Student: Which surface of the target, a DUF6884 domain-containing protein from Methanomicrobiales, does this minibinder cover?

Target: MNTGGKILCVISCGSRKIWDDSSGRDAGPTPARNVYTGNFARLNQKYAERFYPESWCILSARYGFLMPDDVVSGNYNVRITDPEAISIENLQEQAQRLGLDRFDRVVVVAGRDYVTAVRRALPKIRVDAPLAGAGGIGGMMKRVRMALERGEPLEARN

Starting binder: MEEELQRLKEELRAHVEGMSMEEKRELMAFADRELRRALPRVQIAVEGGDPNAYFASLYALVDSGRYVRQAIRLMRRVIEGAEAILAAR

Co-folded model of the target and the binder:
Amino acid sequence: MNTGGKILCVISCGSRKIWDDSSGRDAGPTPARNVYTGNFARLNQKYAERFYPESWCILSARYGFLMPDDVVSGNYNVRITDPEAISIENLQEQAQRLGLDRFDRVVVVAGRDYVTAVRRALPKIRVDAPLAGAGGIGGMMKRVRMALERGEPLEARN
Amino acid sequence: MEEELQRLKEELRAHVEGMSMEEKRELMAFADRELRRALPRVQIAVEGGDPNAYFASLYALVDSGRYVRQAIRLMRRVIEGAEAILAAR
Repeated sequence: MNTGGKILCVISCGSRKIWDDSSGRDAGPTPARNVYTGNFARLNQKYAERFYPESWCILSARYGFLMPDDVVSGNYNVRITDPEAISIENLQEQAQRLGLDRFDRVVVVAGRDYVTAVRRALPKIRVDAPLAGAGGIGGMMKRVRMALERGEPLEARN
Repeated sequence: MEEELQRLKEELRAHVEGMSMEEKRELMAFADRELRRALPRVQIAVEGGDPNAYFASLYALVDSGRYVRQAIRLMRRVIEGAEAILAAR
């Protein structure tokens, strides 16, 4: 029996962060796993922690790949489509430094623009996009919620 | 071990608080190289390379209680760097 390769789960960041919340406004530097507080981001993180507890990370438009224990120093407001977003070249360099190119497969639980960025950052790795075709954020959240309810990860054919 | 790490954190904080901005930037560059060596899969994400934000983030990493042995080694190395910078005044 071939045990297969390892899978990395990448989730998107979100615009809402702990420092935008009134209860977190005065929080200092914060581990990435605690930074993103929007509904979609929290749902996707629950998914990643449930199904890929040892191998998940966040794609930040500003900082690139953030491992869950990486420390984010403070608030920011950068979208993946902004000209200020991290360059693909820097994402590629970061992925090599972090060893992300050693995974056999990457599952991106995010919208299309984040999926595109990961594919460009890891051009030789299979990238699955299980939320593709879900019909917007509501549809995407429904798919993730249903996977959590069923206790089974989303299928790769999307 | 956590008591030692907290002692090292307070020692480093005291050194850093006494540094000029140029000295803080020098120490930040050294500290980040040491972080890469000690914890190669842990990053500190800082806007604009601000050394005050960097050191606040380093202290938060220490306070997390993760990687205690590696953090002790890291903090000792960074304190050595701080002492060297201050001695060169």

Tutor: Mostly loops: the target's stretch from R62 to S73, flanked by P29 and the helical residues Q94, R97 and L98. All structures and effects here come from computation, not experiment.

Student: The opening step is A45V. The binder's loop alanine rests on target Y63 and V72, with backbone hydrogen bonds to V71 and S73. What happens?

Tutor: It is predicted to strengthen binding, so V45 enters the working design. Valine keeps those contacts and reaches target L66, probably filling a hydrophobic patch better. Binder R41 and V46 also gain contacts.

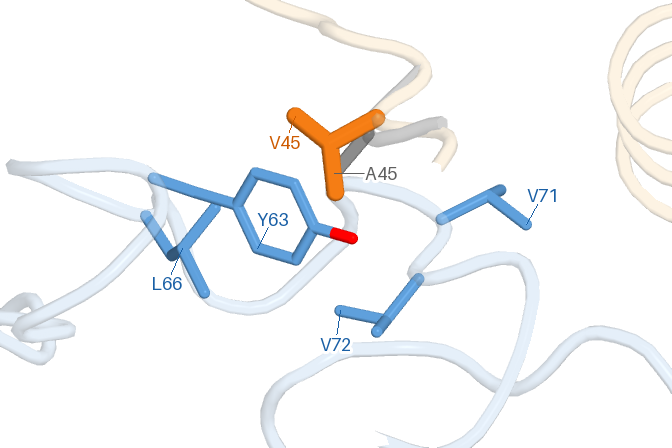
A45V beside Y63, L66, V71 and V72, with the old side chain gray, the new one orange and target residues blue. The close-ups each come from a single predicted structure, whose polar contacts are dashed; the text counts only contacts that most of the models share.

Student: What about Q43V? This loop glutamine hydrogen-bonds to the target's D70, Q94, R97 and F65 backbone, lies against L98, and pairs backbones with V71.

Tutor: The calculation strongly disfavors it and yields no reliable bound arrangement. Valine is short and cannot hydrogen-bond through its side chain, so the polar network is presumably lost.

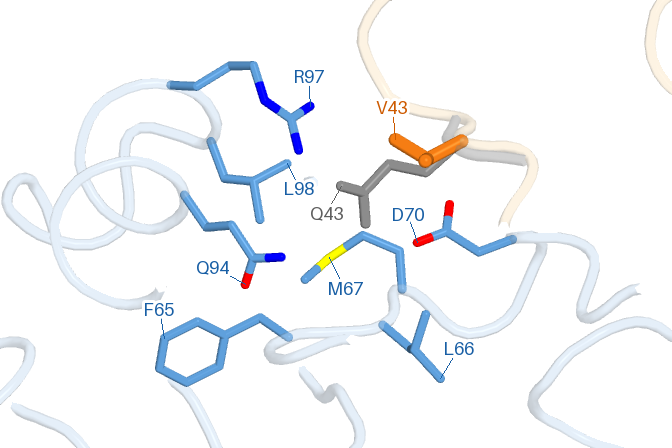
Q43V with target F65, D70, Q94, R97 and L98.

Student: And D32E+E83R, in the binder's second and fourth helices? Neither original residue touches the target consistently.

Tutor: The pair is computed to be favorable, and both are carried forward. The new residues make no lasting target contact either, so the interface offers no explanation, and neither can be credited alone.

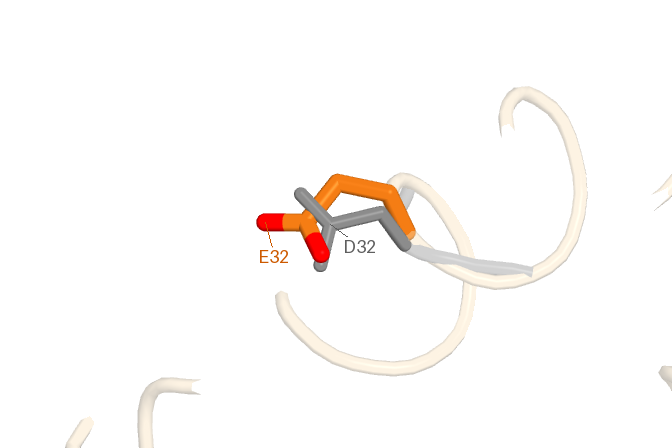
D32E, with no target residue near enough to draw.

Student: S57H replaces a third-helix serine that sits against target P29 and V71. How does it fare?

Tutor: It is predicted to weaken binding sharply, and the complex can no longer be modelled with confidence. The ring probably needs more room than this spot offers. Serine stays.

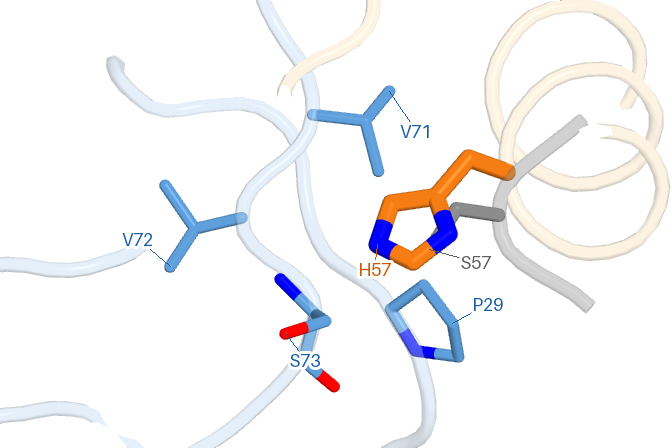
S57H near target P29, V71, V72 and S73.

Student: What does V45A do, removing the valine that meets target Y63, L66 and V72?

Tutor: The reversal is predicted to diminish binding, so valine remains. Alanine keeps the backbone bonds but loses L66, and binder E47 loses a hydrogen bond to target Y63. This supports the idea that filling the patch matters.

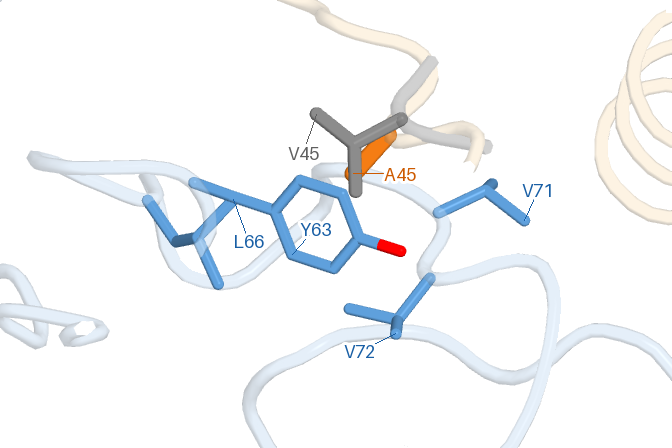
V45A with target Y63, L66, V71 and V72.

Student: Then E47A? That loop glutamate forms a salt bridge with target R62, besides packing and hydrogen-bonding with Y63.

Tutor: It is predicted to be neutral, and the working design keeps E47. Alanine only grazes target R62, Y63 and S73. Perhaps the salt bridge barely repays the cost of pulling its charges away from water.

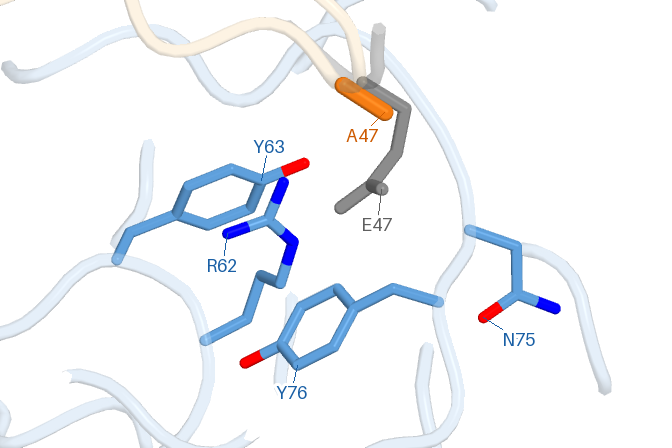
E47A near target R62, Y63, N75 and Y76.

Student: V42I lengthens a loop residue that just brushes target D69 and D70. What follows?

Tutor: This substitution is predicted to boost binding and is kept. Isoleucine settles against target D69, while binder A60 regains contact with target P29. The extra carbon likely makes the fit snugger.

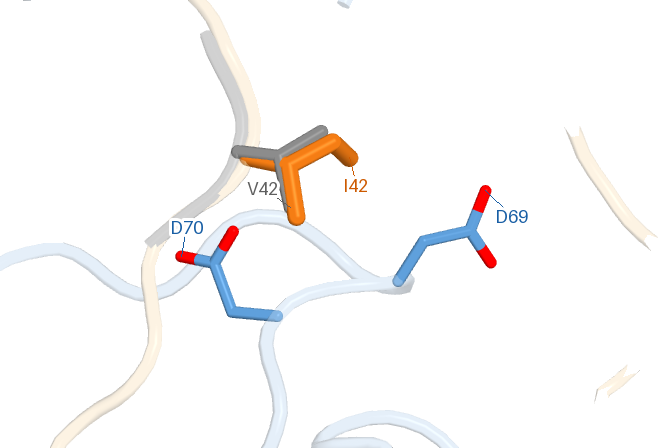
I42 in place of valine, beside target D69 and D70.

Student: How about I42N+Q43A, changing both the contact with target D69 and the glutamine bonded to D70, Q94 and R97?

Tutor: Together they are computed to be highly unfavorable, with no trustworthy placement of the binder. Losing the glutamine might suffice, as with Q43V, but this step cannot separate the two.

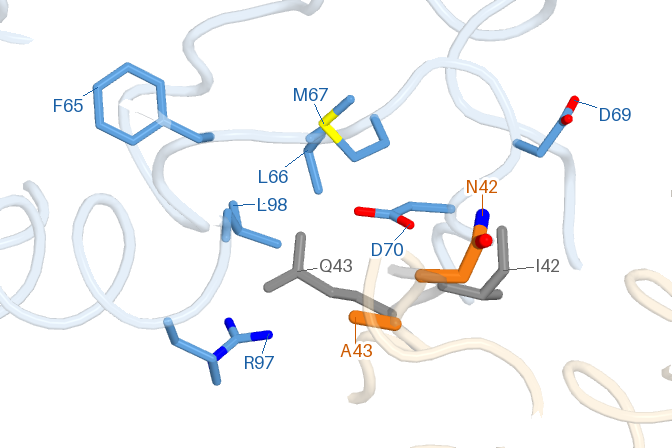
I42N+Q43A with target F65, D69, D70, R97 and L98.

Student: And Q43D, putting an acid where glutamine links the target's F65, D70, Q94 and R97?

Tutor: It is predicted to be deleterious, so Q43 stays. Aspartate retains the backbone bonds and forms a salt bridge with target R97, but loses F65, Q94 and L98 and sits near the negative D70. The new charge pair apparently compensates only partly.

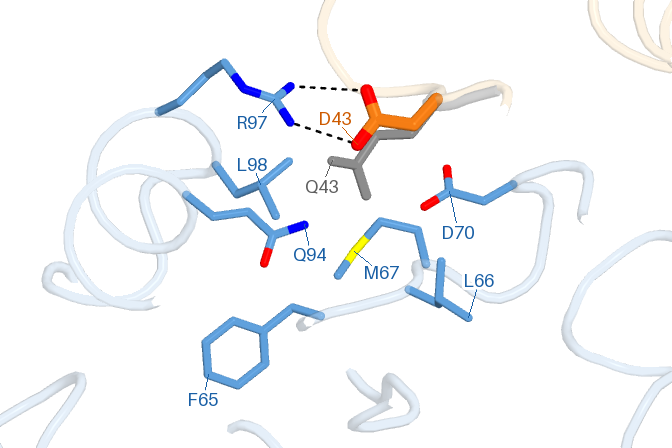
Q43D among target F65, D70, Q94, R97 and L98.

Student: Next is E47V+R66E. Binder E47 pairs with target R62, while the binder's loop residue R66 pairs with target D69, close to the positive R33. The result?

Tutor: Binding is predicted to weaken greatly. Both salt bridges disappear, V47 bonds to target Y63 and S73 only through its backbone, and E66 faces the like-charged D69. Since E47A made little difference, the charge reversal is the likelier cause, though it is not isolated.

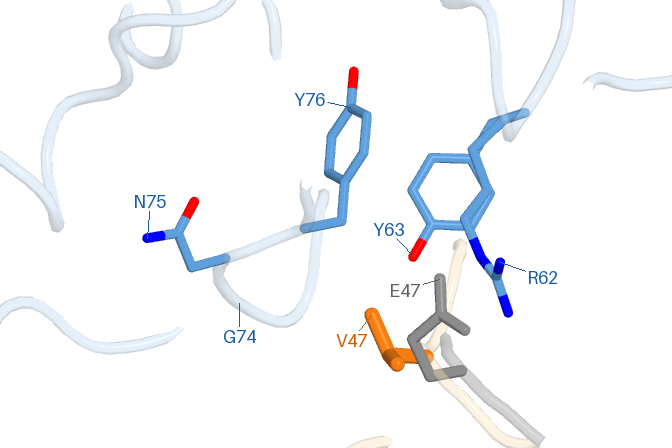
E47V near target R62, Y63 and Y76.

Student: What of R41I? This loop arginine lies against target M1 and hydrogen-bonds to its backbone.

Tutor: The calculation disfavors it. Isoleucine hardly reaches target M1, M67 or D70, probably lacking the length and polar tip that arginine uses here.

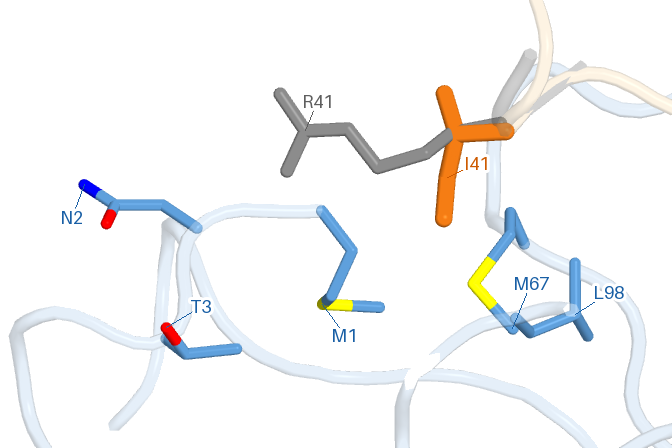
R41I near target M1, T3, M67 and L98.

Student: A53V alters a third-helix alanine in only faint contact with target S73. Does that matter?

Tutor: It is predicted to diminish binding severely. Valine's contact with S73 is just as faint, and binder E47 stops packing against target R62, which hardly explains so large an effect. A branched side chain may disturb the helix or neighboring loop.

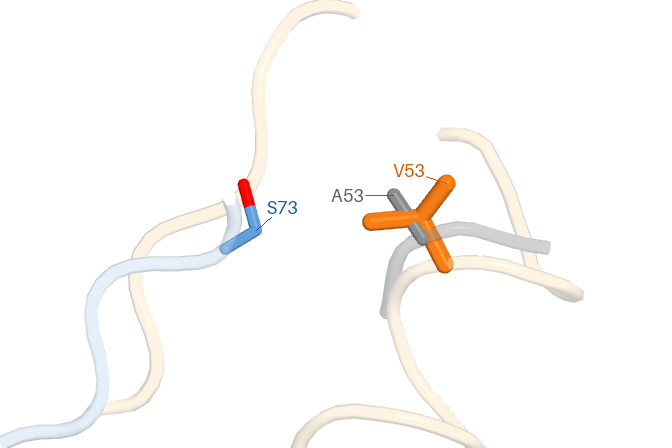
A53V beside target S73.

Student: And R36Q+A60S? The second-helix arginine is near the target's like-charged R97, and the third-helix alanine rests on target P29.

Tutor: This pair is strongly disfavored by the calculation. Q36 removes the like-charge pairing and scarcely meets R97, while S60 keeps P29 and hydrogen-bonds to its backbone. Binder R66 loses its packing against target D69, but the contacts leave the cause unclear.

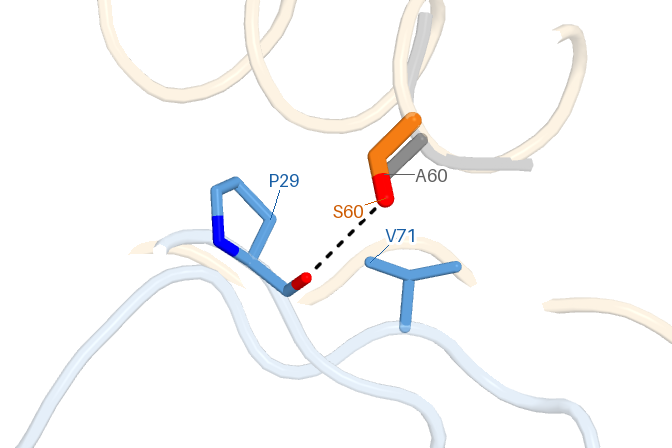
A60S with target P29 and V71.

Student: Q43N+E47D shortens both the glutamine reaching target Q94 and R97 and the glutamate paired with R62. What is predicted?

Tutor: A large loss of binding is predicted. D47 keeps the salt bridge, whereas N43 retains only D70 contacts and the V71 backbone pairing. Asparagine is plausibly too short to span the site, although D47 may contribute.

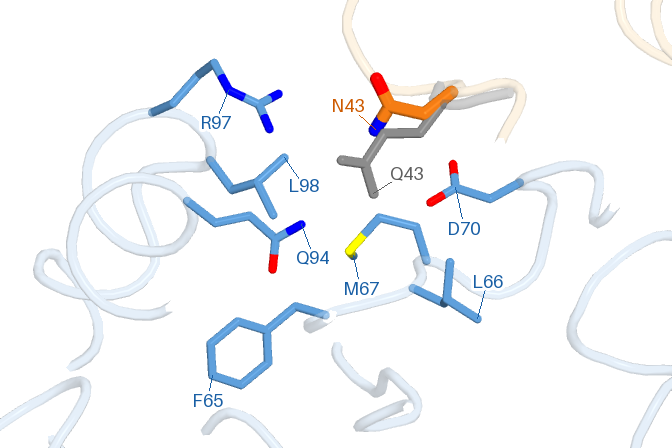
Q43N with target F65, D70, Q94, R97 and L98.

Student: What about L61F, where a third-helix leucine leans on target V71?

Tutor: Predicted binding is essentially unchanged, and leucine stays. Phenylalanine leans on V71 too, suggesting that either hydrophobic side chain serves.

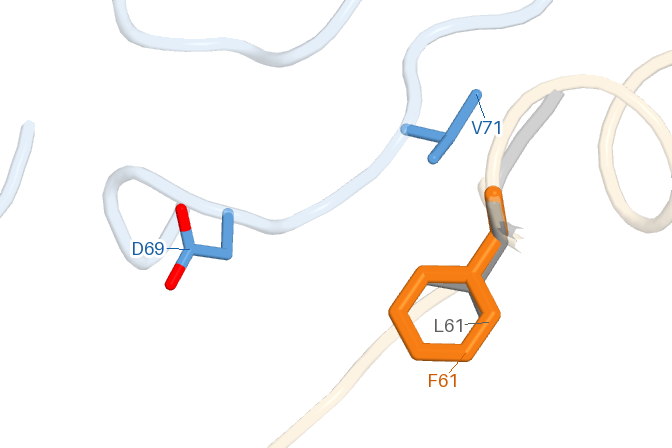
L61F beside target D69 and V71.

Student: And Y67F? The loop tyrosine both packs against target D69 and hydrogen-bonds to it.

Tutor: That is predicted to be neutral, and is not carried forward. The ring still meets D69, though the hydrogen bond goes, as does binder E47's packing on target R62. The hydroxyl seems dispensable.

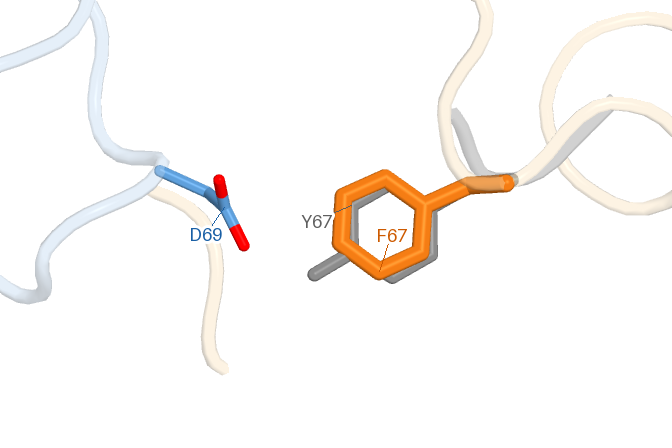
Y67F beside target D69.

Student: V45T gives a hydroxyl to the position that meets target Y63, L66 and V72. How does it do?

Tutor: It is computed to be very unfavorable. Threonine adds a hydrogen bond to the target's V71 backbone but loses its packing with L66 and V72. It matches valine in size, so polarity in a hydrophobic patch is the likely problem.

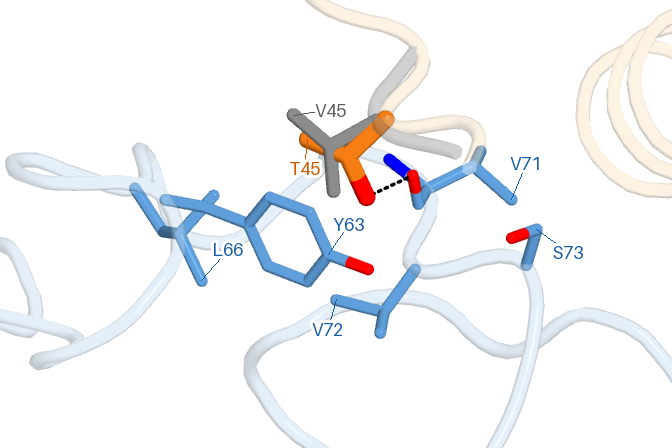
V45T with target Y63, L66, V71, V72 and S73.

Student: And A53Y+S57W, replacing the alanine near target S73 and the serine against P29 and V71?

Tutor: They are predicted to be severely deleterious, leaving no dependable model of the complex. Crowding is plausible for either, since enlarging each position separately was also strongly disfavored.

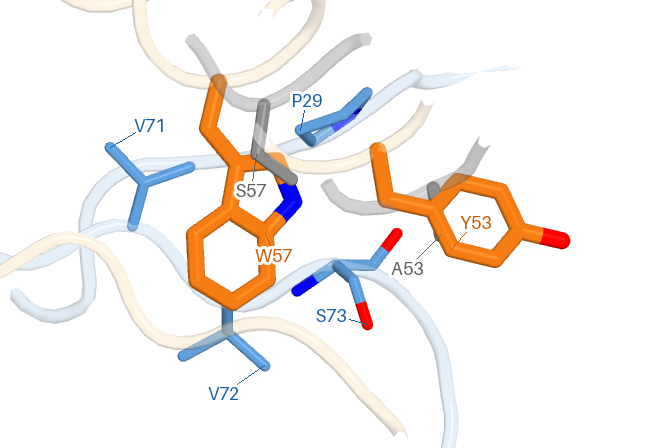
A53Y+S57W near target P29, V71, V72 and S73.

Student: Which design comes out best overall?

Tutor: The one carrying D32E+V42I+A45V+E83R. It is predicted to bind far more strongly than the starting design, with a confidently modelled interface.

Final binder: MEEELQRLKEELRAHVEGMSMEEKRELMAFAERELRRALPRIQIVVEGGDPNAYFASLYALVDSGRYVRQAIRLMRRVIEGARAILAAR

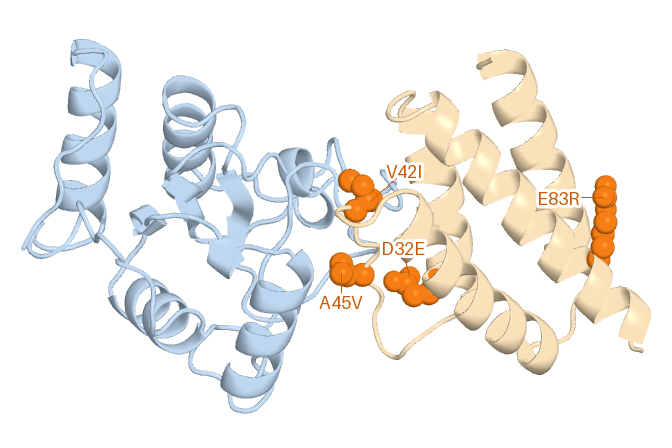
The final complex, with the target pale blue, the binder pale orange and side chains that differ from the start as orange spheres.

Student: So what does this target want from a binder?

Tutor: The predictions favor a loop that pairs its backbone with target V71 and S73. Within it, they favor glutamine at 43, whose long, neutral amide reaches the target's F65, D70, Q94 and R97, and nonpolar valine at 45 against Y63, L66 and V72. Isoleucine suits 42 beside target D69, and arginine suits 41 by target M1.

On the binder's third helix, they favor small residues at 53 and 57. Keeping the positive R66 opposite target D69 looks prudent, though that evidence comes from a paired substitution. There is more freedom at 47, which tolerates alanine, and at 61 and 67, which accept phenylalanine.

The calculations argue against shortening Q43, making position 45 smaller or polar, and adding bulk at 53 or 57. An added hydrogen bond or salt bridge does not, in these models, guarantee a better design.